This binder covers a broad patch of the target, made of a nonpolar ridge near the end of the chain and a strip rich in arginine beside it. The target is a glutaminase from Microbacteriaceae, and the sequence shown may be only one domain of it. The structures and the outcomes below all come from computation; none has been measured.

Target sequence: MEDAVRRAQTLLDHAAARLRAAGVRDEALGEYVEPRAVLGIRREPTIRSLGRVWRVGALLLGSSSETAGGVWATGQITRVTDPGRQQFVSVSAEVRRAYRAAAAKGHFAAGDTVNHGAVPIPLDDSLVGADGVLAVVDGEPVVRWSPTSGTAVPLEDYLRDRVALLVDPPIGATD

Starting binder, 81 residues: PKVEIKELEYDEENERLKVHIFLDFEEDGKRIIKDFKFFIPEEDWKLGDRIIKLAEELEKNPDEEKIKHLYKLILYIVLVR

Folding the sequences together gives this model.
Amino acid sequence: MEDAVRRAQTLLDHAAARLRAAGVRDEALGEYVEPRAVLGIRREPTIRSLGRVWRVGALLLGSSSETAGGVWATGQITRVTDPGRQQFVSVSAEVRRAYRAAAAKGHFAAGDTVNHGAVPIPLDDSLVGADGVLAVVDGEPVVRWSPTSGTAVPLEDYLRDRVALLVDPPIGATD
Amino acid sequence: PKVEIKELEYDEENERLKVHIFLDFEEDGKRIIKDFKFFIPEEDWKLGDRIIKLAEELEKNPDEEKIKHLYKLILYIVLVR
Repeated sequence: MEDAVRRAQTLLDHAAARLRAAGVRDEALGEYVEPRAVLGIRREPTIRSLGRVWRVGALLLGSSSETAGGVWATGQITRVTDPGRQQFVSVSAEVRRAYRAAAAKGHFAAGDTVNHGAVPIPLDDSLVGADGVLAVVDGEPVVRWSPTSGTAVPLEDYLRDRVALLVDPPIGATD
Repeated sequence: PKVEIKELEYDEENERLKVHIFLDFEEDGKRIIKDFKFFIPEEDWKLGDRIIKLAEELEKNPDEEKIKHLYKLILYIVLVR
């Protein structure tokens, strides 16, 4: 295992430990499940719980026993609320309503936030030269937080700035 | 010191608020000038409302300490959310 990959693991473990020690509120991690149609009976999608995570911008860090030590690239975020009536104004609105409906069928607390479609990030030598959100470039662990992927910041700086805001949020940010 | 709300538009298609806020203030002898463009999704509407109301107040009655607080709220939504 390269030294940079080991350093990334250490930085992520330290960030998770800081978040845990401060009692930072976590969110659900889930898997969107589209069941197969069976003999003309259509079954509706649901979101299956995979445990809990802290969302640190573009990264999710495992916060429960099921997710401990895990890291994901952030995917879709859906709040557990009433999905509302079907009102298809646009394709994107249709998709968001479907996510809310699927979350409502899951076993989540009302008002919870569910992260789904997240992509697991193996913490091994595959990070060297990777194209994803977390990578090792020129011997340094970095995060590409922009969708355009032109901007990478050192993982240490990325975590420091965001964990600090999560641990000690400005007054009024979380009420 | 100055706060200016340059754009505030609801994007119905994506169910989010488009925000453009300019800040000009001084902190610890250092001039800070920021031009923030960001979106506030439904899940953050409570924080978003707080940001907009504070920005509207400060547009009329600038105050260095309150602008510093507004800046931190915007950083939280931009960096964490």

On the target, the ridge is built from Leu165, Leu166, Pro169, Pro170, Ile171 and Ala173, with Arg162 at its side and Asp175 beyond. The strip includes Arg96 and Arg100 on a helix and Arg55 and Arg79 on strands. The starting binder lays its second helix on the ridge, through Leu73, Tyr76, Leu79 and Val80. Its Glu15 forms salt bridges with the target's Arg96 and Arg100, while Lys46 and Arg50, on its first helix, reach the target's chain end. This design is the first running best.

## Mutant 1: E13I/N14Y/L79V

With E13I/N14Y/L79V, the binder may well bind the target far less avidly. The running best stays. In it, the backbone of the binder's Glu13 hydrogen-bonds to the target's Ser92 and Arg96, and its side chain rests on Ser90. Asn14 only grazes Ser92 and Arg96. Leu79, on the second helix, packs against Arg162 and Leu165. The model of the mutant is too uncertain to place any of the three new side chains, so the loss cannot be assigned to one replacement.

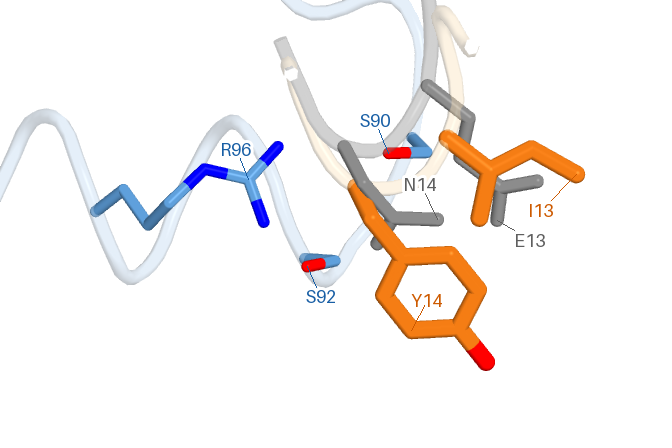
E13I/N14Y in close-up, with the old side chains gray, the new ones orange, and the target's Ser90, Ser92 and Arg96 blue. The close-ups each come from a single predicted structure, whose polar contacts are dashed; the text goes by what most predictions agree on, which may be fewer bonds.

## Mutant 2: Y76S

Under Y76S, the predicted affinity of this binder moves sharply downward, and the replacement is dropped. Tyr76 sits mid-interface on the binder's second helix, packed against the target's Leu165, Pro169, Pro170 and Ala173. With serine there, no reliable placement emerges. A likely reason is size: serine is small and polar, and cannot fill the space of a large aromatic ring over a nonpolar surface.

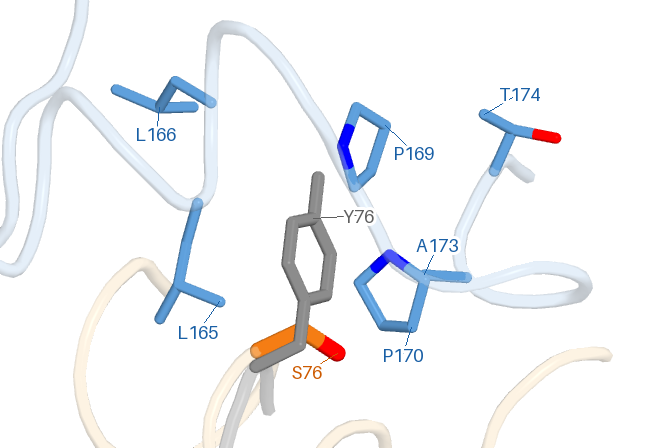
Y76S in close-up, with the target's Leu165, Leu166, Pro169, Pro170, Ala173 and Thr174.

## Mutant 3: N14Q

Record for N14Q. Predicted outcome: no clear change in affinity. The running best is kept. Asn14, in a binder loop, has only light contact with the target's Ser92 and Arg96. In the mutant, the backbone at Gln14 gains a hydrogen bond to Arg96, while the binder's Lys46 loses its side-chain hydrogen bond to the backbone of Asp175. The two changes may offset each other. Asparagine and glutamine are also alike in being polar and uncharged.

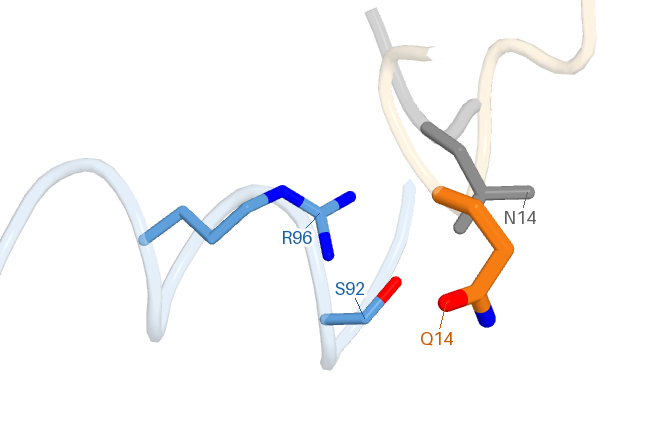
N14Q in close-up, with the target's Ser92 and Arg96.

## Mutant 4: V80T

Following V80T, the target is predicted to be bound better than by the running best, so this mutant takes its place. Val80, near the end of the binder's second helix, packs on the target's Leu165 and Leu166. Thr80 keeps both contacts and adds Arg162. Threonine is close to valine in size but more polar, which may suit a spot shared by two leucines and a charged arginine.

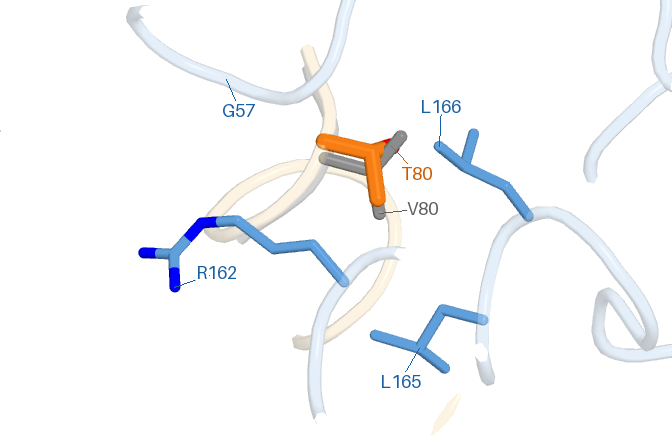
V80T in close-up, with the target's Gly57, Arg162, Leu165 and Leu166.

## Mutant 5: E43Q

With E43Q, the binder may well bind the target about as before, and the replacement is not carried forward. Glu43, in the loop before the binder's first helix, packs on the target's Ile77 and Arg79, and its backbone hydrogen-bonds to Arg79. Gln43 touches the same two residues only lightly, and that hydrogen bond is no longer seen. The replacement also removes a negative charge near an arginine, yet the prediction hardly responds. This contact seems to carry little weight here.

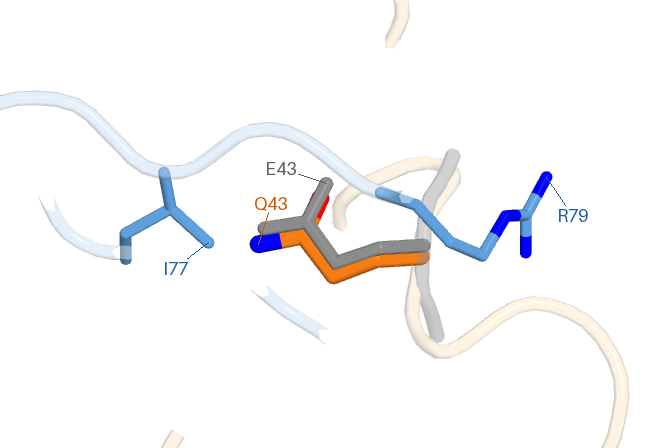
E43Q in close-up, with the target's Ile77 and Arg79.

## Mutant 6: L75R

Under L75R, the predicted affinity of this binder does not clearly move, and the running best stays. Leu75 lies on the binder's second helix but at the margin of the interface, with a light touch on the target's Leu165. Arg75 does no more. A long charged side chain is probably tolerated because so little of this position meets the target.

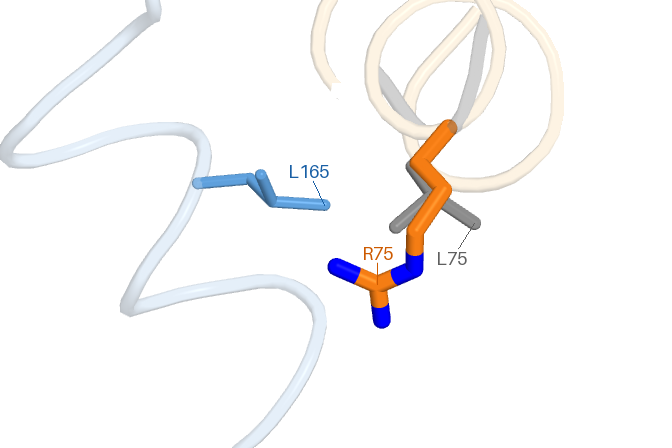
L75R in close-up, with the target's Leu165.

## Mutant 7: L47Q/L73K/Y76I

Record for L47Q/L73K/Y76I. Predicted outcome: a large loss of affinity. The mutant is set aside. In the running best, the binder's Leu47 packs on Ala173, Leu73 on Pro170 and Ala173, and Tyr76 across Leu165, Pro169, Pro170 and Ala173. The mutant has no dependable pose. Two replacements put polar or charged groups against a nonpolar surface and the third removes an aromatic ring, which may together undo the packing. Their shares cannot be separated, although Y76S alone is also predicted to be very costly.

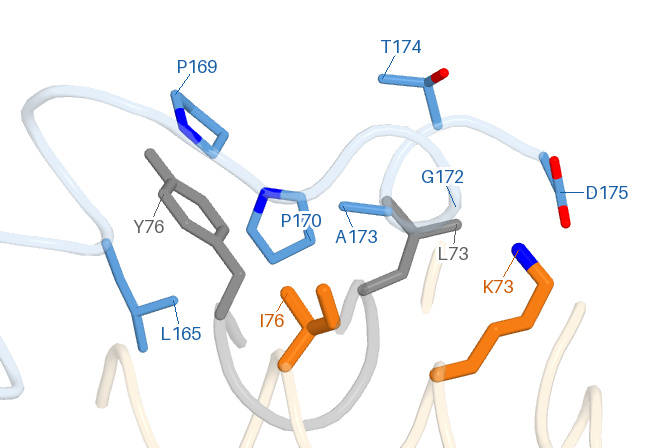
Y76I/L73K in close-up, with the target's Leu165, Pro169, Pro170, Gly172, Ala173, Thr174 and Asp175.

## Mutant 8: L79I

Following L79I, the target is predicted to be bound far worse than by the running best, which therefore stands. Leu79 packs on the target's Arg162 and Leu165, and its backbone hydrogen-bonds to Arg162. Ile79 shows the same contacts. The two side chains match in size and polarity and differ only in where they branch, so the contacts do not explain so large a drop.

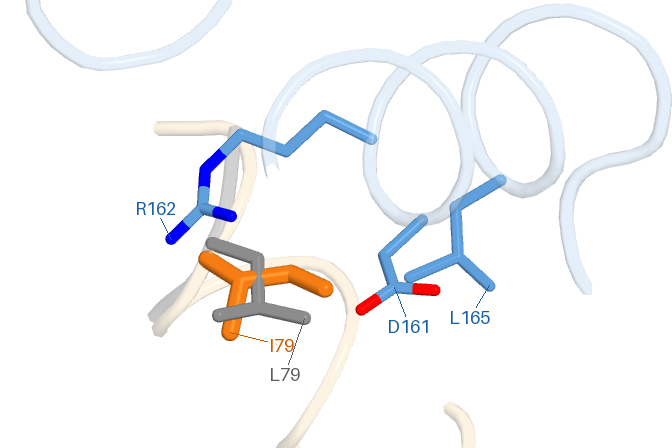
L79I in close-up, with the target's Asp161, Arg162 and Leu165.

## Mutant 9: L75G/Y76K/V78L

With L75G/Y76K/V78L, the binder may well bind the target far less avidly, and it also settles in a different pose. The running best is retained. Tyr76 gives up its broad packing; Lys76 keeps only Ala173 of the target. Gly75 lightly meets Pro170 and Ala173 where Leu75 grazed Leu165. Val78 had a slight contact with Trp145, whereas Leu78 packs on Leu165. A charged lysine is a poor stand-in for an aromatic ring on this ridge, which may contribute, but the three replacements are not tested apart.

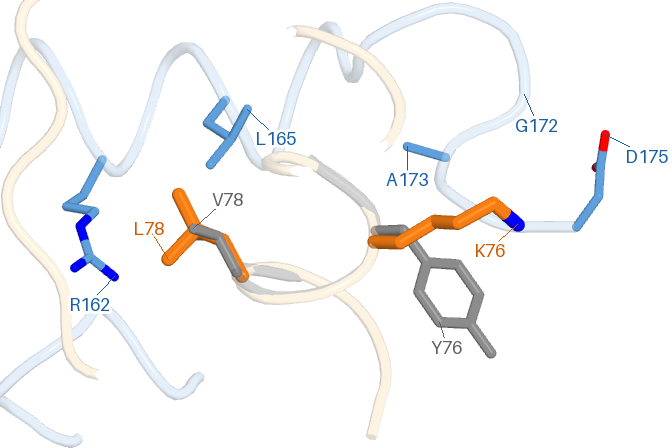
Y76K/V78L in close-up, the old binder laid onto the new pose, with the target's Arg162, Leu165, Gly172, Ala173 and Asp175.

## Mutant 10: E15D/E27I/R50K

Under E15D/E27I/R50K, the predicted affinity of this binder shows no clear movement, and nothing is carried forward. Asp15 keeps the salt bridges of Glu15 to the target's Arg96 and Arg100. Lys50 keeps the hydrogen bond of Arg50 to the backbone of Gly172 and its salt bridge to Asp175, losing only the packing on Gly172. The binder's residue 27 has no lasting contact either way, and the backbone of its Glu12 gains a hydrogen bond to Arg96. Retained charge at positions 15 and 50 probably accounts for the small effect.

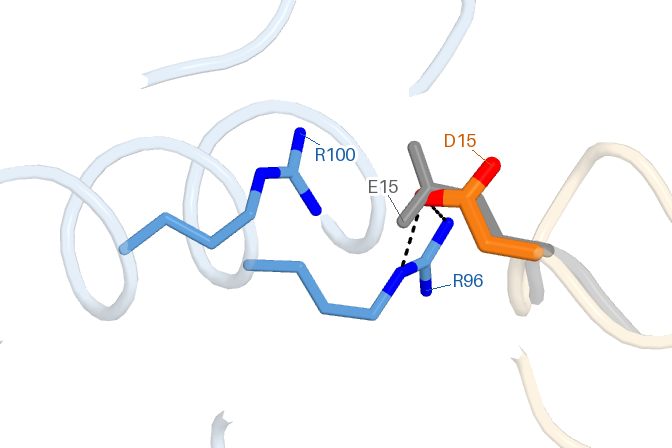
E15D in close-up, with the target's Arg96 and Arg100.

## Mutant 11: I77L

Record for I77L. Predicted outcome: gain of affinity. This mutant becomes the running best. Residue 77 is on the binder's second helix, yet neither Ile77 nor Leu77 holds any lasting contact with the target. The gain must then be indirect if it is real, and the contacts offer no explanation for it.

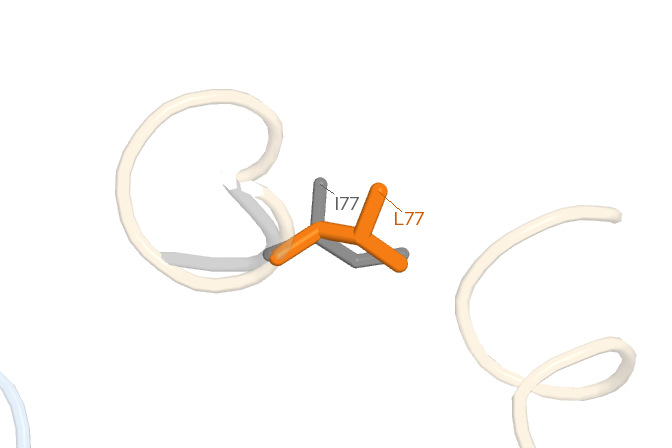
I77L in close-up, with no target residue close enough to be drawn.

## Mutant 12: L79T

Following L79T, the target is predicted to be bound far worse than by the running best, and the replacement is rejected. Thr79 still packs on the target's Arg162 and Leu165 and keeps the backbone hydrogen bond to Arg162. Elsewhere, the binder's His69 no longer packs on Pro170, nor Thr80 on Arg162. Threonine is smaller and more polar than leucine, so it probably fills this nonpolar contact less well.

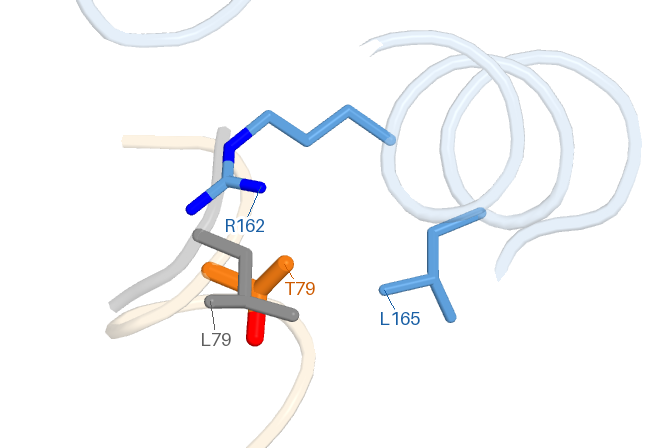
L79T in close-up, with the target's Arg162 and Leu165.

## Mutant 13: L17K/R31K/E43Q

With L17K/R31K/E43Q, the binder may well bind the target more avidly, and all three replacements enter the running best. Residues 17 and 31 lie on binder strands away from the target, with no lasting contact before or after. At position 43, glutamine packs on the target's Ile77 and Arg79, where glutamate packed on Arg79 and hydrogen-bonded to it through its backbone. E43Q alone, in an earlier background, made no clear difference. The source of this gain stays open.

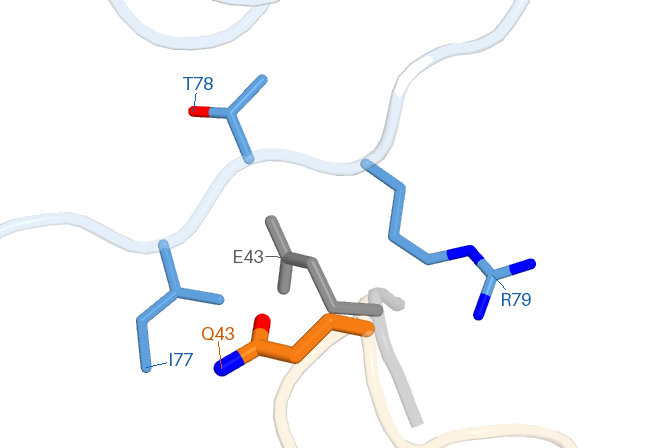
E43Q in close-up, with the target's Ile77, Thr78 and Arg79.

## Mutant 14: D24E

Under D24E, the predicted affinity of this binder stays about where it was, and the running best is unchanged. Residue 24 is on a binder strand and has no lasting contact with the target as aspartate or as glutamate. The replacement keeps the negative charge and only lengthens the side chain, so a small effect is unsurprising.

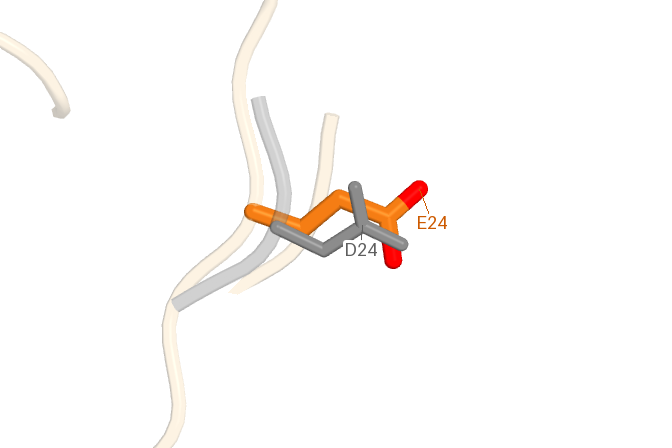
D24E in close-up, with no target residue close enough to be drawn.

## Mutant 15: N14Y

Record for N14Y. Predicted outcome: no clear change in affinity. The running best holds. Tyr14, like Asn14, makes only slight contact with the target's Ser92 and Arg96. An aromatic ring probably adds little where there is so little to pack against. The result also suggests that N14Y is not by itself the cause of the large loss in the first mutant.

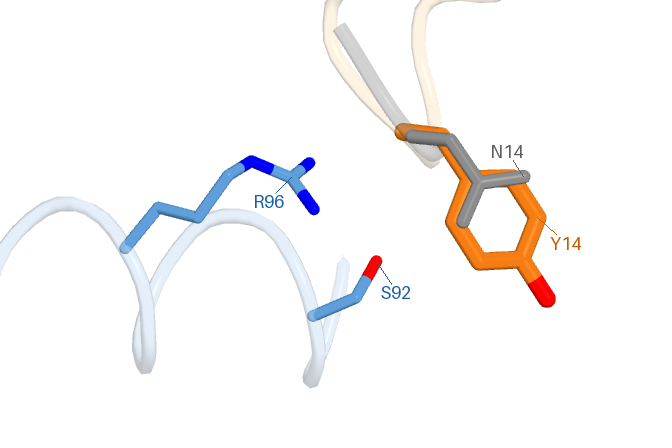
N14Y in close-up, with the target's Ser92 and Arg96.

## Mutant 16: Q43M/L73E/L75Y

Following Q43M/L73E/L75Y, the target is predicted to be bound far worse than by the running best, so the mutant is discarded. Met43 keeps the packing on the target's Ile77 and Arg79 and adds a backbone hydrogen bond to Arg79. Tyr75 grazes Leu165 just as Leu75 did. Glu73 holds Pro170 but loses Ala173. Farther off, the binder's His69 loses its hydrogen bond to the backbone of Ile171, though Arg50 gains one there; Tyr76 loses Leu166, and Thr80 its backbone hydrogen bond with Gly57. A charge at position 73, against nonpolar residues, may be part of the cause, but the set is not separated.

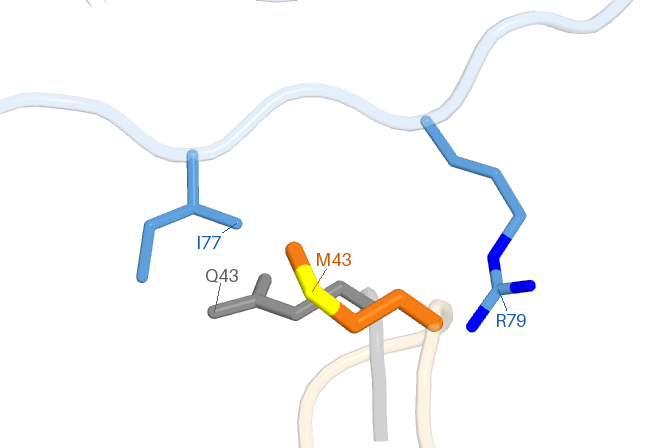
Q43M in close-up, with the target's Ile77 and Arg79.

## Mutant 17: K17L/K31R/T80V

With K17L/K31R/T80V, which restores the starting residues at three positions, the binder may well bind the target far less avidly. The running best stays. Residues 17 and 31 again have no lasting contact. Val80 still packs on the target's Arg162, Leu165 and Leu166, but the backbone hydrogen bond with Gly57 is gone, as is the binder's Tyr76 packing on Leu166. The loss agrees with the earlier gain from V80T, though the other two replacements may share in it.

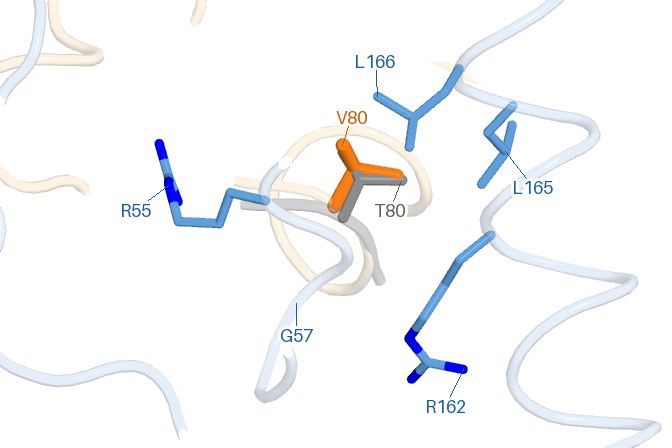
T80V in close-up, with the target's Arg55, Gly57, Arg162, Leu165 and Leu166.

## The design that stands

The overall best is the running best set by L17K/R31K/E43Q, which also carries V80T and I77L. It is predicted to bind far better than the starting design, and its modelled interface is confident.

Final binder: PKVEIKELEYDEENERKKVHIFLDFEEDGKKIIKDFKFFIPEQDWKLGDRIIKLAEELEKNPDEEKIKHLYKLILYLVLTR

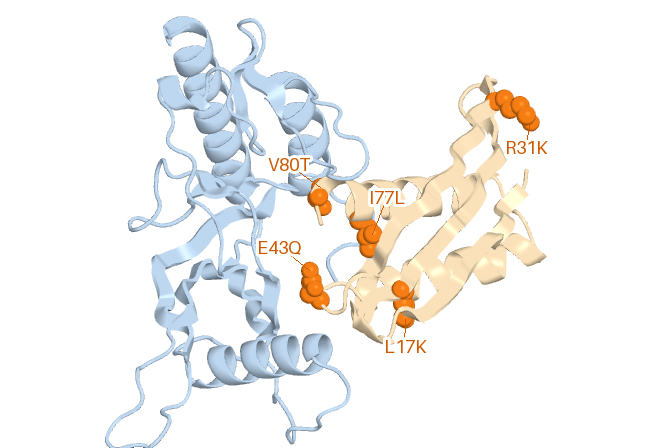
The whole final complex, target pale blue and binder pale orange, with the side chains that differ from the start as orange spheres.

## What this surface favors

The predictions favor a binder whose second helix lies on the nonpolar ridge. Position 76 carries much of that contact and favors a large aromatic side chain: serine alone is predicted to cost a great deal, and the sets containing isoleucine or lysine there also fare badly. Position 79 favors leucine, since isoleucine and threonine each bring a large predicted loss even with their direct contacts kept. Position 73 probably wants a nonpolar side chain, and perhaps position 47 too, but their polar or charged versions were tried only in company. At position 80, beside the target's Arg162, threonine is favored over valine.

Around the ridge, charge should complement charge: an acid at position 15 for the target's Arg96 and Arg100, and a basic residue at position 50 near Asp175. Positions 14 and 75 look permissive when changed alone. Leucine at 77 is favored for reasons the contacts do not show, and the separate roles of positions 17, 31 and 43 remain unsettled. Above all, the predictions advise against shrinking Tyr76, replacing Leu79, or setting charge against the ridge.